Student: The target is a DUF4357 domain-containing protein from Bacilli.

Target sequence: MGTLGHKVFENLTEVKTQIEKPETSYNEDKLLLYLKRKSRKSGITIEATCKQTNEGFVVLKGSHIETIDSESIPSGIKDIRKKSQVDVNGILQEDVLFRSPSYAAAFVVGGHANGLTEWKAENGKTLKEIEHIHESTE

Starting antibody Fv, numbered sequentially along each chain: VH: EVQLVESGAEVVKPGASVKMSCKASGYTSAASVIHWIKQTPGQGLEWIGAIQFSRDQTSYTQKFKVKATLTSDKSSSTAYMQLSSLTSEDSAVYFCARTDPDYYGALAYWGQGTSVTVSS VL: DIVMTQSPASLTVSLGQRATISCRASKSLKLLPYNYLHWYQQRPGQPPKLLIYLASNLESGVPARFNGSGSGTDFTLNIHPVEEEDAATYYCQHSVNSVSTFGSGTKLEIK

Structure prediction before any mutation:
Amino acid sequence: MGTLGHKVFENLTEVKTQIEKPETSYNEDKLLLYLKRKSRKSGITIEATCKQTNEGFVVLKGSHIETIDSESIPSGIKDIRKKSQVDVNGILQEDVLFRSPSYAAAFVVGGHANGLTEWKAENGKTLKEIEHIHESTE
Amino acid sequence: EVQLVESGAEVVKPGASVKMSCKASGYTSAASVIHWIKQTPGQGLEWIGAIQFSRDQTSYTQKFKVKATLTSDKSSSTAYMQLSSLTSEDSAVYFCARTDPDYYGALAYWGQGTSVTVSS
Amino acid sequence: DIVMTQSPASLTVSLGQRATISCRASKSLKLLPYNYLHWYQQRPGQPPKLLIYLASNLESGVPARFNGSGSGTDFTLNIHPVEEEDAATYYCQHSVNSVSTFGSGTKLEIK
């Protein structure tokens, strides 16, 4: 349990080695989220996959990471992108954990992003829509 | 329409270096990746390395890490490969090929090849 | 480095029949949701040409008689019906990590 009740993530890059092998049981298809976005800077289509877990949002290896940072990119995201194992083809080689879906999206697109609208389930529903449905029925 | 135009054939002496070019025409993409492939006559394709224009990031097969040096000039959309300390084993056709992010490392565009002949 | 093994090294197929070419990787080429395996055709005296990317996606302009399948470590290229213009050498290639490799090639001849 967090000691102060407002425990924020400590270090995003430190967690990536902890999730190197969690290709866990596959009951989590509903937790897989997809991002697909055309980059204005590079003109390419970026596609990424993340898994929502109890610890946050894991951007999975195999995700395509935008290689051009926006000028307004948050410095923390810029630093994580520099340290991350992204190959010459822009393909992520290790899972990376984020406490926030917006940080996960920003890591992928190389700039500001709203994770509630950028991340979508396989059926096309945004993360915002998924969370809204649960709130409405409960 | 993307085209890759490679520099012309080279006949060089053992021990020399050669620098060949691969120019992308058509649209400019900072995220494009140029790959280099060796093919000795009558033999298969051998991957040498790749370079990404936007990040000047390179990758090499261990065999070529000393032999080959990849560079790029983003402003001219041109990638370069320098081969050093040439021997007769380096005589081959050298292709450049390009992938874009939508291809996930698949080589969608190929140059015509640069023939290098190392002879005394 | 990931070793890519193609079989057969060569085959001869009658016009109109099916050619089947296998590619096996020493490590899985699957990073969800994709298999990072690609197929190329090289006719004599020409550069290679992309046929199929991500195991099963047909490149624009490639005839539907080319079909790719497989997952993980085992992949297949099928050509049906085989036509005279298909006489070529076929290569698989992976892009699952920063160091790519090609298979040794399969030469297809038409009789």
């Amino acid at each position: 349990m967090g000691t102060l009740g407002h425990k924020v993530f400590e270090n995003l890059t430190e967690v990536k080695t902890q999730i190197e092998k969690p290709e866990t049981s596959y009951n989590e298809d509903k937790l897989l989220l997809y991002l697909k976005r055309k980059s204005r800077k590079s003109g390419i289509t970026i596609e990424a996959t993340c898994k929502q877990t109890n610890e946050g949002f894991v951007v999975l290896k195999g995700s395509h990471i935008e290689t051009i940072d926006s000028e307004s990119i948050p410095s923390g995201i810029k630093d994580i992108r520099k340290k991350s194992q992204v190959d010459v083809n822009g393909i992520l080689q290790e899972d990376v954990l984020f406490r926030s879906p917006s940080y996960a999206a920003a890591f992928v697109v190389g700039g500001h992003a709203n994770g509630l609208t950028e991340w979508k389930a396989e059926n096309g529903k945004t993360l915002k829509e998924i969370e809204h449905i649960h709130e409405s029925t409960e | 329409e993307v085209q890759l135009v490679e520099s012309g054939a080279e006949v060089v002496k053992p021990g020399a270096s050669v620098k060949m070019s691969c120019k992308a025409s058509g649209y400019t993409s900072a995220a494009s990746v140029i790959h280099w492939i060796k093919q000795t006559p009558g033999q298969g394709l051998e991957w040498i390395g790749a370079i990404q224009f936007s990040r000047d990031q390179t990758s090499y097969t261990q065999k070529f890490k000393v032999k080959a040096t990849l560079t790029s000039d983003k402003s001219s959309s041109t990638a370069y490969m320098q081969l050093s300390s040439l021997t007769s084993e380096d005589s081959a056709v050298y292709f450049c090929a390009r992938t874009d992010p939508d291809y996930y490392g698949a080589l969608a565009y190929w140059g015509q090849g640069t023939s290098v002949t190392v002879s005394s | 480095d990931i070793v890519m093994t193609q079989s057969p090294a060569s085959l001869t197929v009658s016009l109109g029949q099916r050619a089947t070419i296998s590619c096996r990787a020493s490590k899985s080429l699957k990073l969800l949701p994709y298999n990072y395996l690609h197929w190329y055709q090289q006719r004599p005296g020409q550069p290679p040409k992309l046929l199929i990317y991500l195991a099963s996606n047909l490149e624009s302009g490639v005839p539907a008689r080319f079909n790719g399948s497989g997952s993980g470590t085992d992949f297949t290229l099928n050509i049906h019906p085989v036509e005279e213009e298909d006489a070529a050498t076929y290569y698989c290639q992976h892009s699952v990590n920063s160091v790519s490799t090609f298979g040794s090639g399969t030469k297809l001849e038409i009789k």

All structures and binding changes here come from a computational model that assesses predicted interfaces, and none is measured. What happens with H:Y104R?

Tutor: Predicted affinity is higher. In CDR-H3, the tyrosine rests against the target's H64. The arginine hydrogen bonds to the target backbone at E47 and G62 and lies against I91. Its long, flexible side chain probably suits a spot offering both polar partners and a hydrophobic surface. This becomes the best design so far.

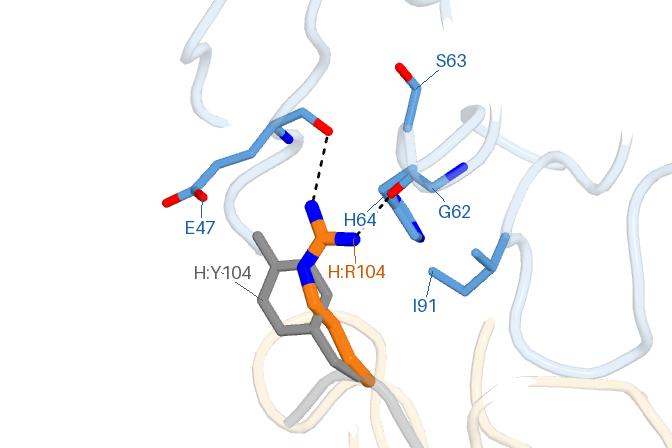
H:Y104R near the target's E47, G62, H64 and I91, with the old side chain gray, the new one orange and target residues blue. Only one of the repeated predictions is pictured each time, with dashes for its possible hydrogen bonds; only those that persist from model to model count as bonds in the text.

Student: What about adding H:T99A and L:S100E?

Tutor: The modelled interaction gets much stronger, and both are carried forward. In CDR-L3, the serine has no lasting contact, whereas the longer glutamate reaches the target's N89 and hydrogen bonds to it. H:99 only grazes N89 before and after. Elsewhere, H:A31 meets the target's S42 and H:D102 bonds to T45, while H:P101 leaves H64. The glutamate is a plausible contributor, but the paired change cannot assign it the credit.

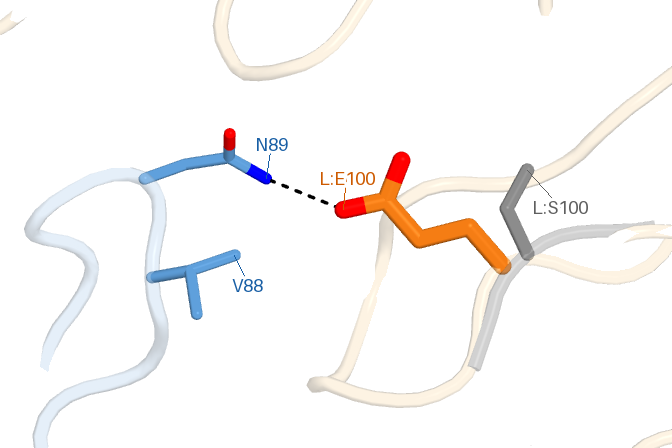
L:S100E with the target's V88 and N89.

Student: How do H:Q52N and L:V96A fare?

Tutor: Their predicted effect is negative, so neither is kept. In CDR-H2, the shorter asparagine stays against the target's V88 but trades the glutamine's hydrogen bond with T67 for one to the V88 backbone. In CDR-L3, the alanine variant loses the bond from the binder's backbone to the target's Q93. H:A31 also parts from S42. Either mutation could be responsible.

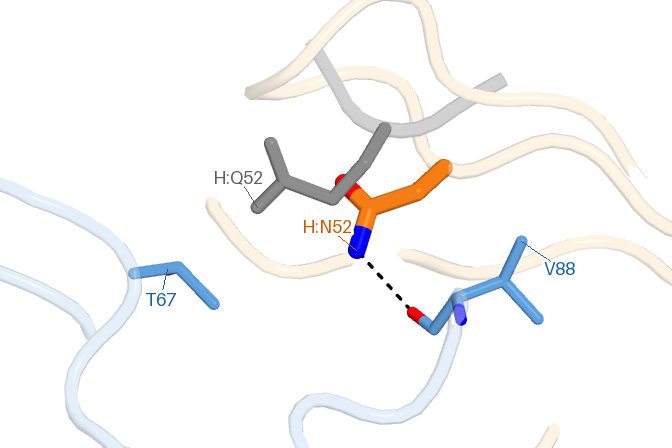
H:Q52N beside the target's T67 and V88.

Student: Suppose we make H:R104H.

Tutor: Predicted affinity is far lower, and the arginine stays. In the best design so far, it forms a salt bridge with the target's E47, bonds to the G62 backbone and contacts H64 and I91. Histidine engages only H64, albeit with a hydrogen bond. Like the original tyrosine, it offers a ring with little or no positive charge, which suggests that this site rewards arginine's charge and reach.

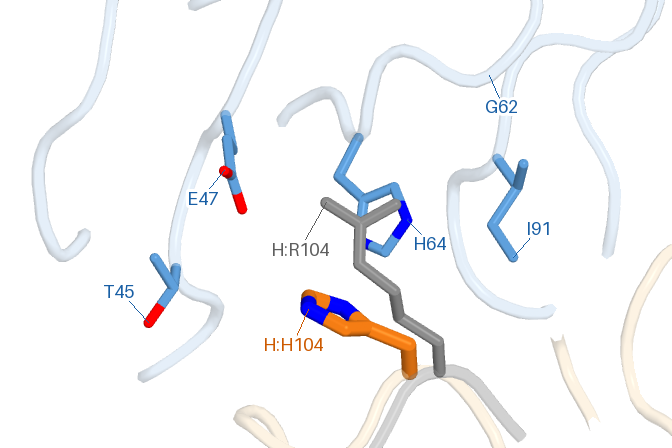
H:R104H among the target's T45, E47, G62, H64 and I91.

Student: What does H:P101L do?

Tutor: The predicted effect is about neutral. This CDR-H3 proline sits against I44 on a target strand, and leucine keeps that contact while also reaching N89. Either nonpolar side chain seems adequate, and the extra contact brings no clear benefit. Proline is retained.

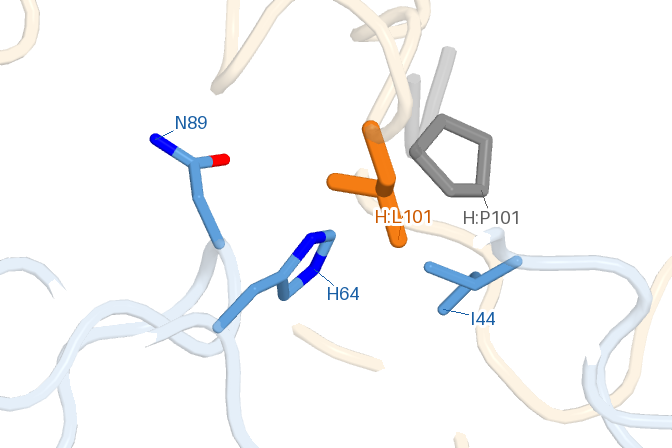
H:P101L with the target's I44, H64 and N89.

Student: And H:A99V?

Tutor: Predicted affinity is essentially unchanged, so we keep alanine. Both residues only brush the target's N89, as threonine did. This position at the base of CDR-H3 appears to contribute little direct contact.

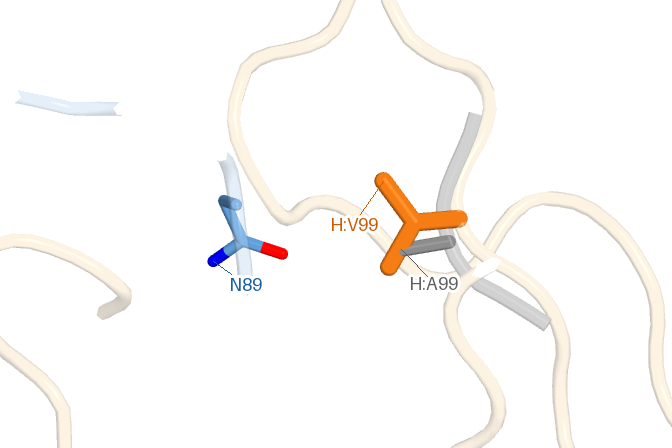
H:A99V near the target's N89.

Student: What comes of L:P33K?

Tutor: The modelled interaction gets stronger. The CDR-L1 proline makes no consistent contact, but lysine forms a salt bridge with the target's E47. Its neighbor L:L32 now settles against L60 and G62, although H:R104 loses its bond to the G62 backbone. The gain may come from more positive charge beside E47, from freeing the loop of proline's constraint, or both. This is now the best design so far.

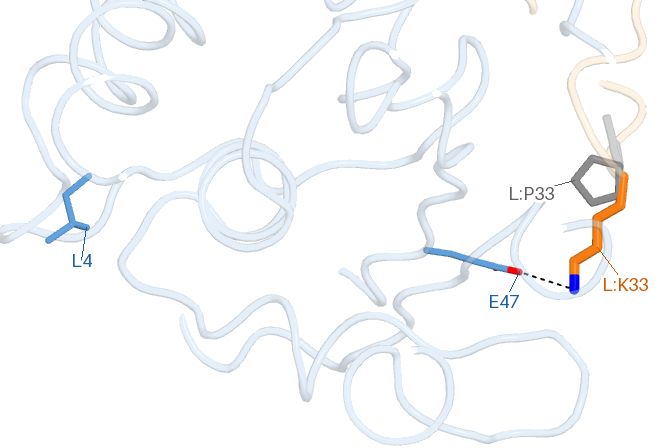
L:P33K with the target's L4 and E47.

Student: How about L:S95L with L:E100D?

Tutor: Predicted affinity is lower, and the pair is dropped. In CDR-L3, L:S95 skims the target's D87 and N89, and leucine skims only N89. Aspartate at L:100 keeps the charge but loses the hydrogen bond to N89, plausibly because it is one carbon shorter. The backbone bond from L:V96 to Q93 also goes. This fits a need for glutamate's length, though the leucine may share the blame.

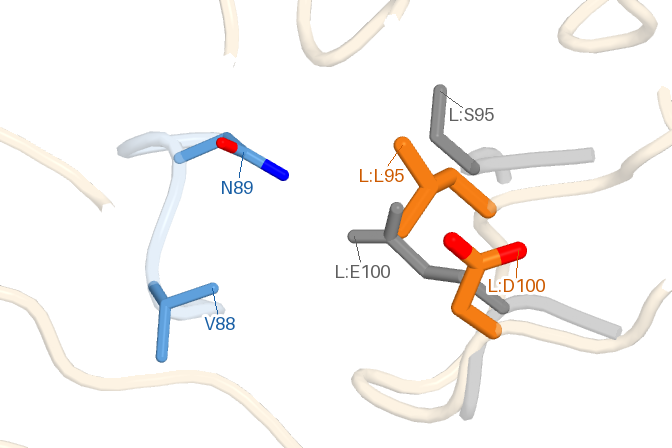
L:S95L and L:E100D with the target's V88 and N89.

Student: What is the effect of H:D102N?

Tutor: The modelled interaction is about as strong as before. The CDR-H3 aspartate has a salt bridge with the target's K38 and hydrogen bonds to both the side chain and backbone of T45. Asparagine keeps only the backbone bond, and H:S29 loses its bond to the S42 backbone. The contacts don't explain why these losses cost so little. Aspartate stays, though its charge looks dispensable.

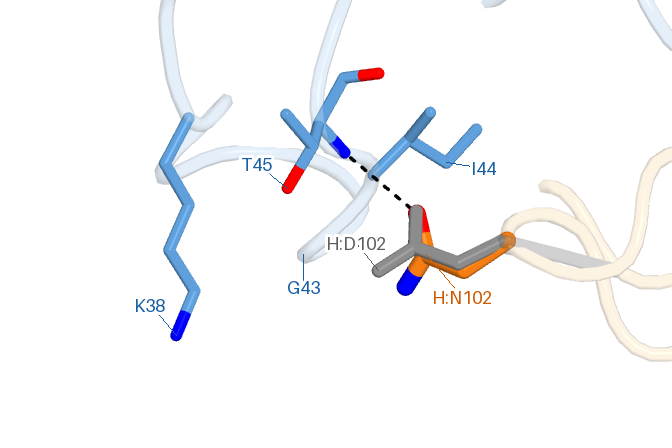
H:D102N alongside the target's K38, G43, I44 and T45.

Student: What if we combine L:L32E and L:V96Y?

Tutor: The predicted effect is negative, so both are left behind. Leucine in CDR-L1 lies against the target's L60 and G62, while glutamate makes only glancing contact with T49, L60 and K61. Tyrosine at L:96 hydrogen bonds to K61, but the backbone bond to Q93 disappears. H:R104 regains its G62 bond. An acid may be unwelcome on the loop that faces E47, or tyrosine may be too bulky; this variant cannot separate the two.

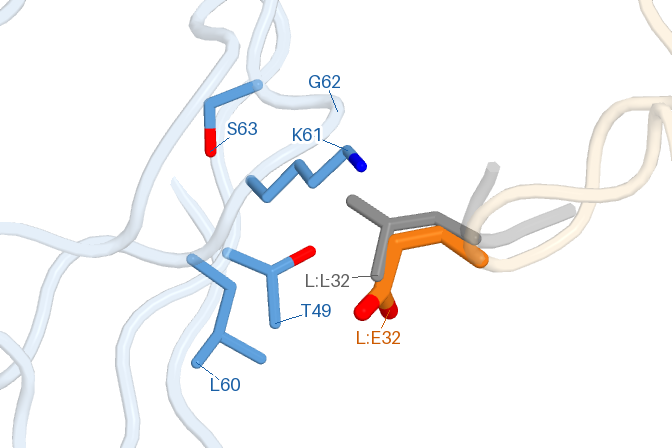
L:L32E facing the target's T49, L60, K61, G62 and S63.

Student: What happens with H:V33K and L:S95R?

Tutor: The modelled interaction gets much weaker, and neither is adopted. In CDR-H1, valine rests on the target's V88. Lysine contacts V88 and N89 and bonds to the V88 backbone, while arginine at L:95 goes beyond serine's light touch to meet N89 and form a salt bridge with D87. H:A50 and L:S98 gain contacts too. However, H:Q52 and H:Q57 both lose V88, and H:Q57 loses its bond to the V86 backbone. The long, charged side chains may disturb the fit around this target loop more than their new bonds can repay.

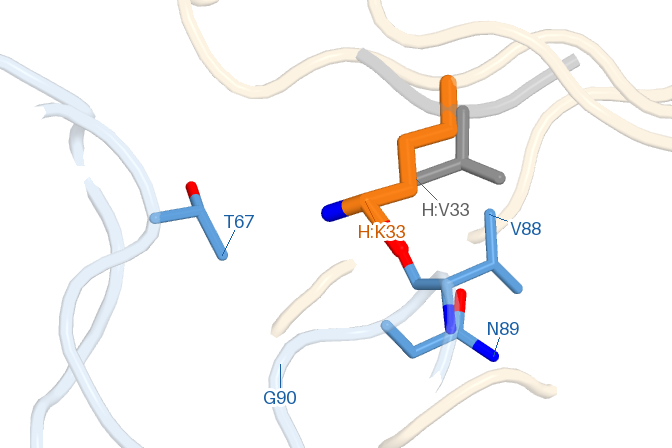
H:V33K with the target's T67, V88, N89 and G90.

Student: And L:L32Q together with L:N97T?

Tutor: Predicted affinity hardly moves, so the best design so far stands. Glutamine keeps leucine's contact with the target's G62 and hydrogen bonds to T49, S63 and the backbone of L60 and K61. In CDR-L3, L:97 remains at the fringe of D87 and Q93. Polar groups must shed water to bond, which may explain the lack of gain. L:32 evidently can accommodate an uncharged polar residue, at least in this pairing.

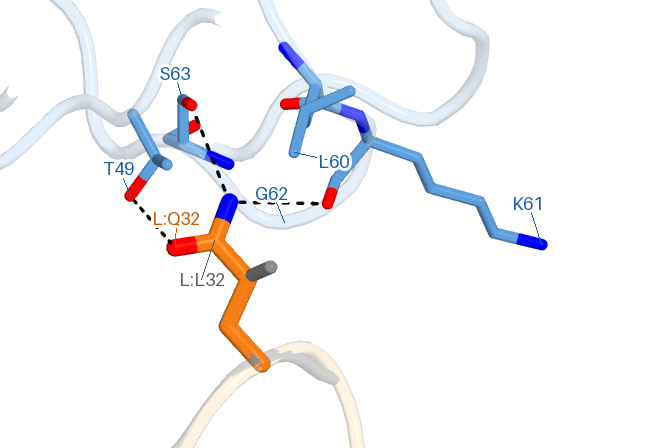
L:L32Q facing the target's T49, L60, K61, G62 and S63.

Student: What does H:S59N bring?

Tutor: There is no clear change in predicted affinity. Serine at this CDR-H2 position just reaches the target's V88, and asparagine contacts it more fully. A polar amide probably gains little against a hydrophobic side chain, and serine is kept.

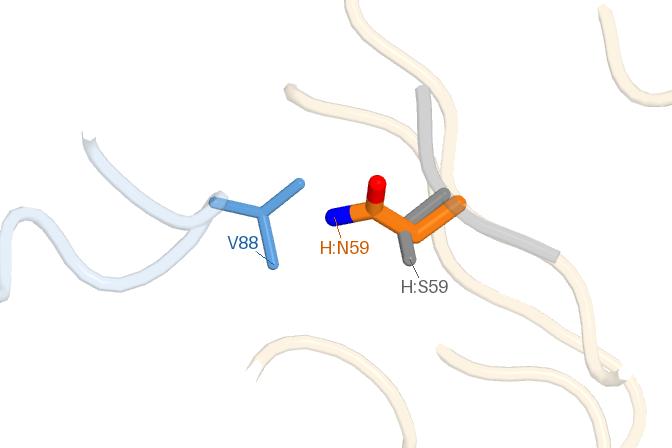
H:S59N next to the target's V88.

Student: How does H:R55K compare?

Tutor: Its predicted effect is roughly neutral. Both side chains lie along the target's T67 from CDR-H2, but only arginine hydrogen bonds to the backbone of R81, in a target helix. That bond therefore seems to add little. Arginine remains.

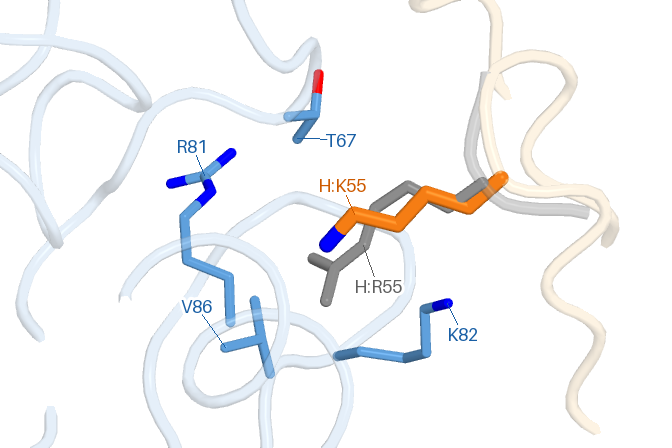
H:R55K with the target's T67, R81, K82 and V86.

Student: What about L:Y34L and L:Y36T?

Tutor: Predicted affinity is lower, so both CDR-L1 tyrosines stay. L:Y34 lies against the target's E47 and hydrogen bonds to it, and L:Y36 rests on I91. Neither smaller replacement holds a contact. The salt bridges from L:K33 to E47 and H:D102 to K38 also vanish, as does the L:V96 bond to Q93, although H:R104 recovers its G62 bond. The rings may help seat the wider interface, but their separate contributions are unresolved.

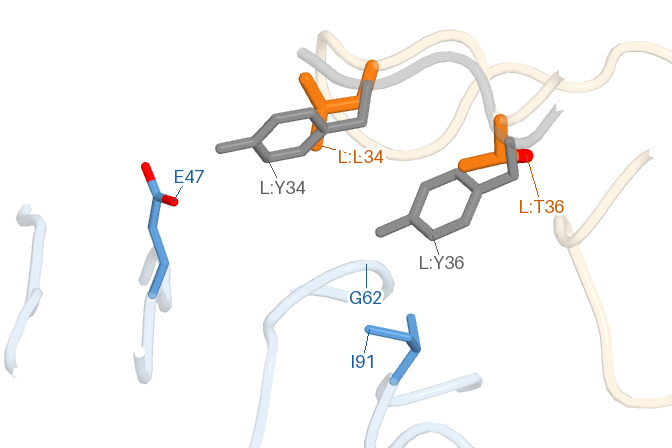
L:Y34L and L:Y36T with the target's E47, G62 and I91.

Student: And H:A50D?

Tutor: The predicted effect is strongly negative, and the mutation is not kept. The CDR-H2 alanine sits at the edge of the target's V88. With aspartate, the model cannot place the antibody reliably, so there are no new contacts to interpret. One possible cause is the cost of burying a charge beside a hydrophobic residue.

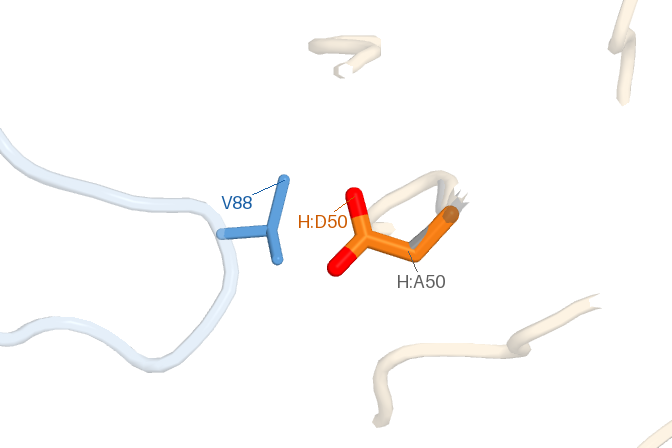
H:A50D laid onto the earlier design's pose, with the target's V88.

Student: Which design is best overall?

Tutor: The one carrying H:T99A, H:Y104R, L:P33K and L:S100E. Its predicted affinity is far higher than the starting design's, and its interface is modelled with confidence.

Final sequence: VH: EVQLVESGAEVVKPGASVKMSCKASGYTSAASVIHWIKQTPGQGLEWIGAIQFSRDQTSYTQKFKVKATLTSDKSSSTAYMQLSSLTSEDSAVYFCARADPDYRGALAYWGQGTSVTVSS VL: DIVMTQSPASLTVSLGQRATISCRASKSLKLLKYNYLHWYQQRPGQPPKLLIYLASNLESGVPARFNGSGSGTDFTLNIHPVEEEDAATYYCQHSVNSVETFGSGTKLEIK

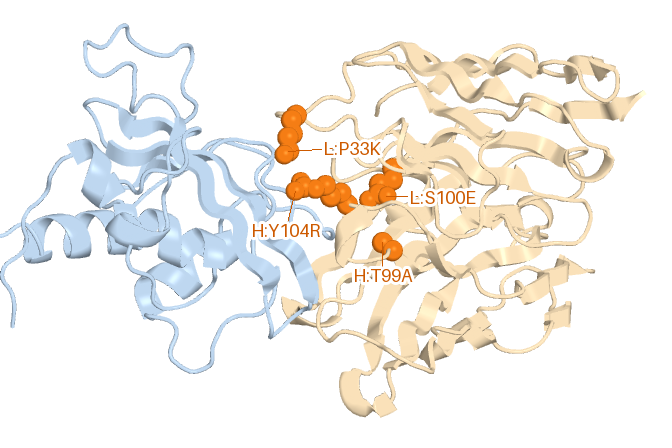
The final complex, with the target pale blue, the binder pale orange and side chains that differ from the start as orange spheres.

Student: So what does this target want from a binder?

Tutor: The predictions favor long, positive side chains around the target's E47, with arginine at H:104 and lysine at L:33 each supported by a single mutation. They also favor keeping tyrosines at L:34 and L:36 against E47 and I91, though these are tested only together.

Around the target's V88, they favor uncharged residues: compact H:V33 and H:A50, with H:Q52 and H:Q57 bonding to T67 and the V86 backbone. Glutamate at L:100 reaching N89, and L:V96 with its backbone bond to Q93, look worth keeping, on evidence from paired changes.

There is more latitude at H:55, H:59, H:99, H:101, H:102, L:32 and L:97, where the best design's residues each have an alternative with similar predicted affinity. Avoid tyrosine or histidine at H:104 and aspartate at H:50, and be wary of long, charged side chains crowding the loop from D87 to N89. Extra contacts alone do not ensure a stronger modelled interaction.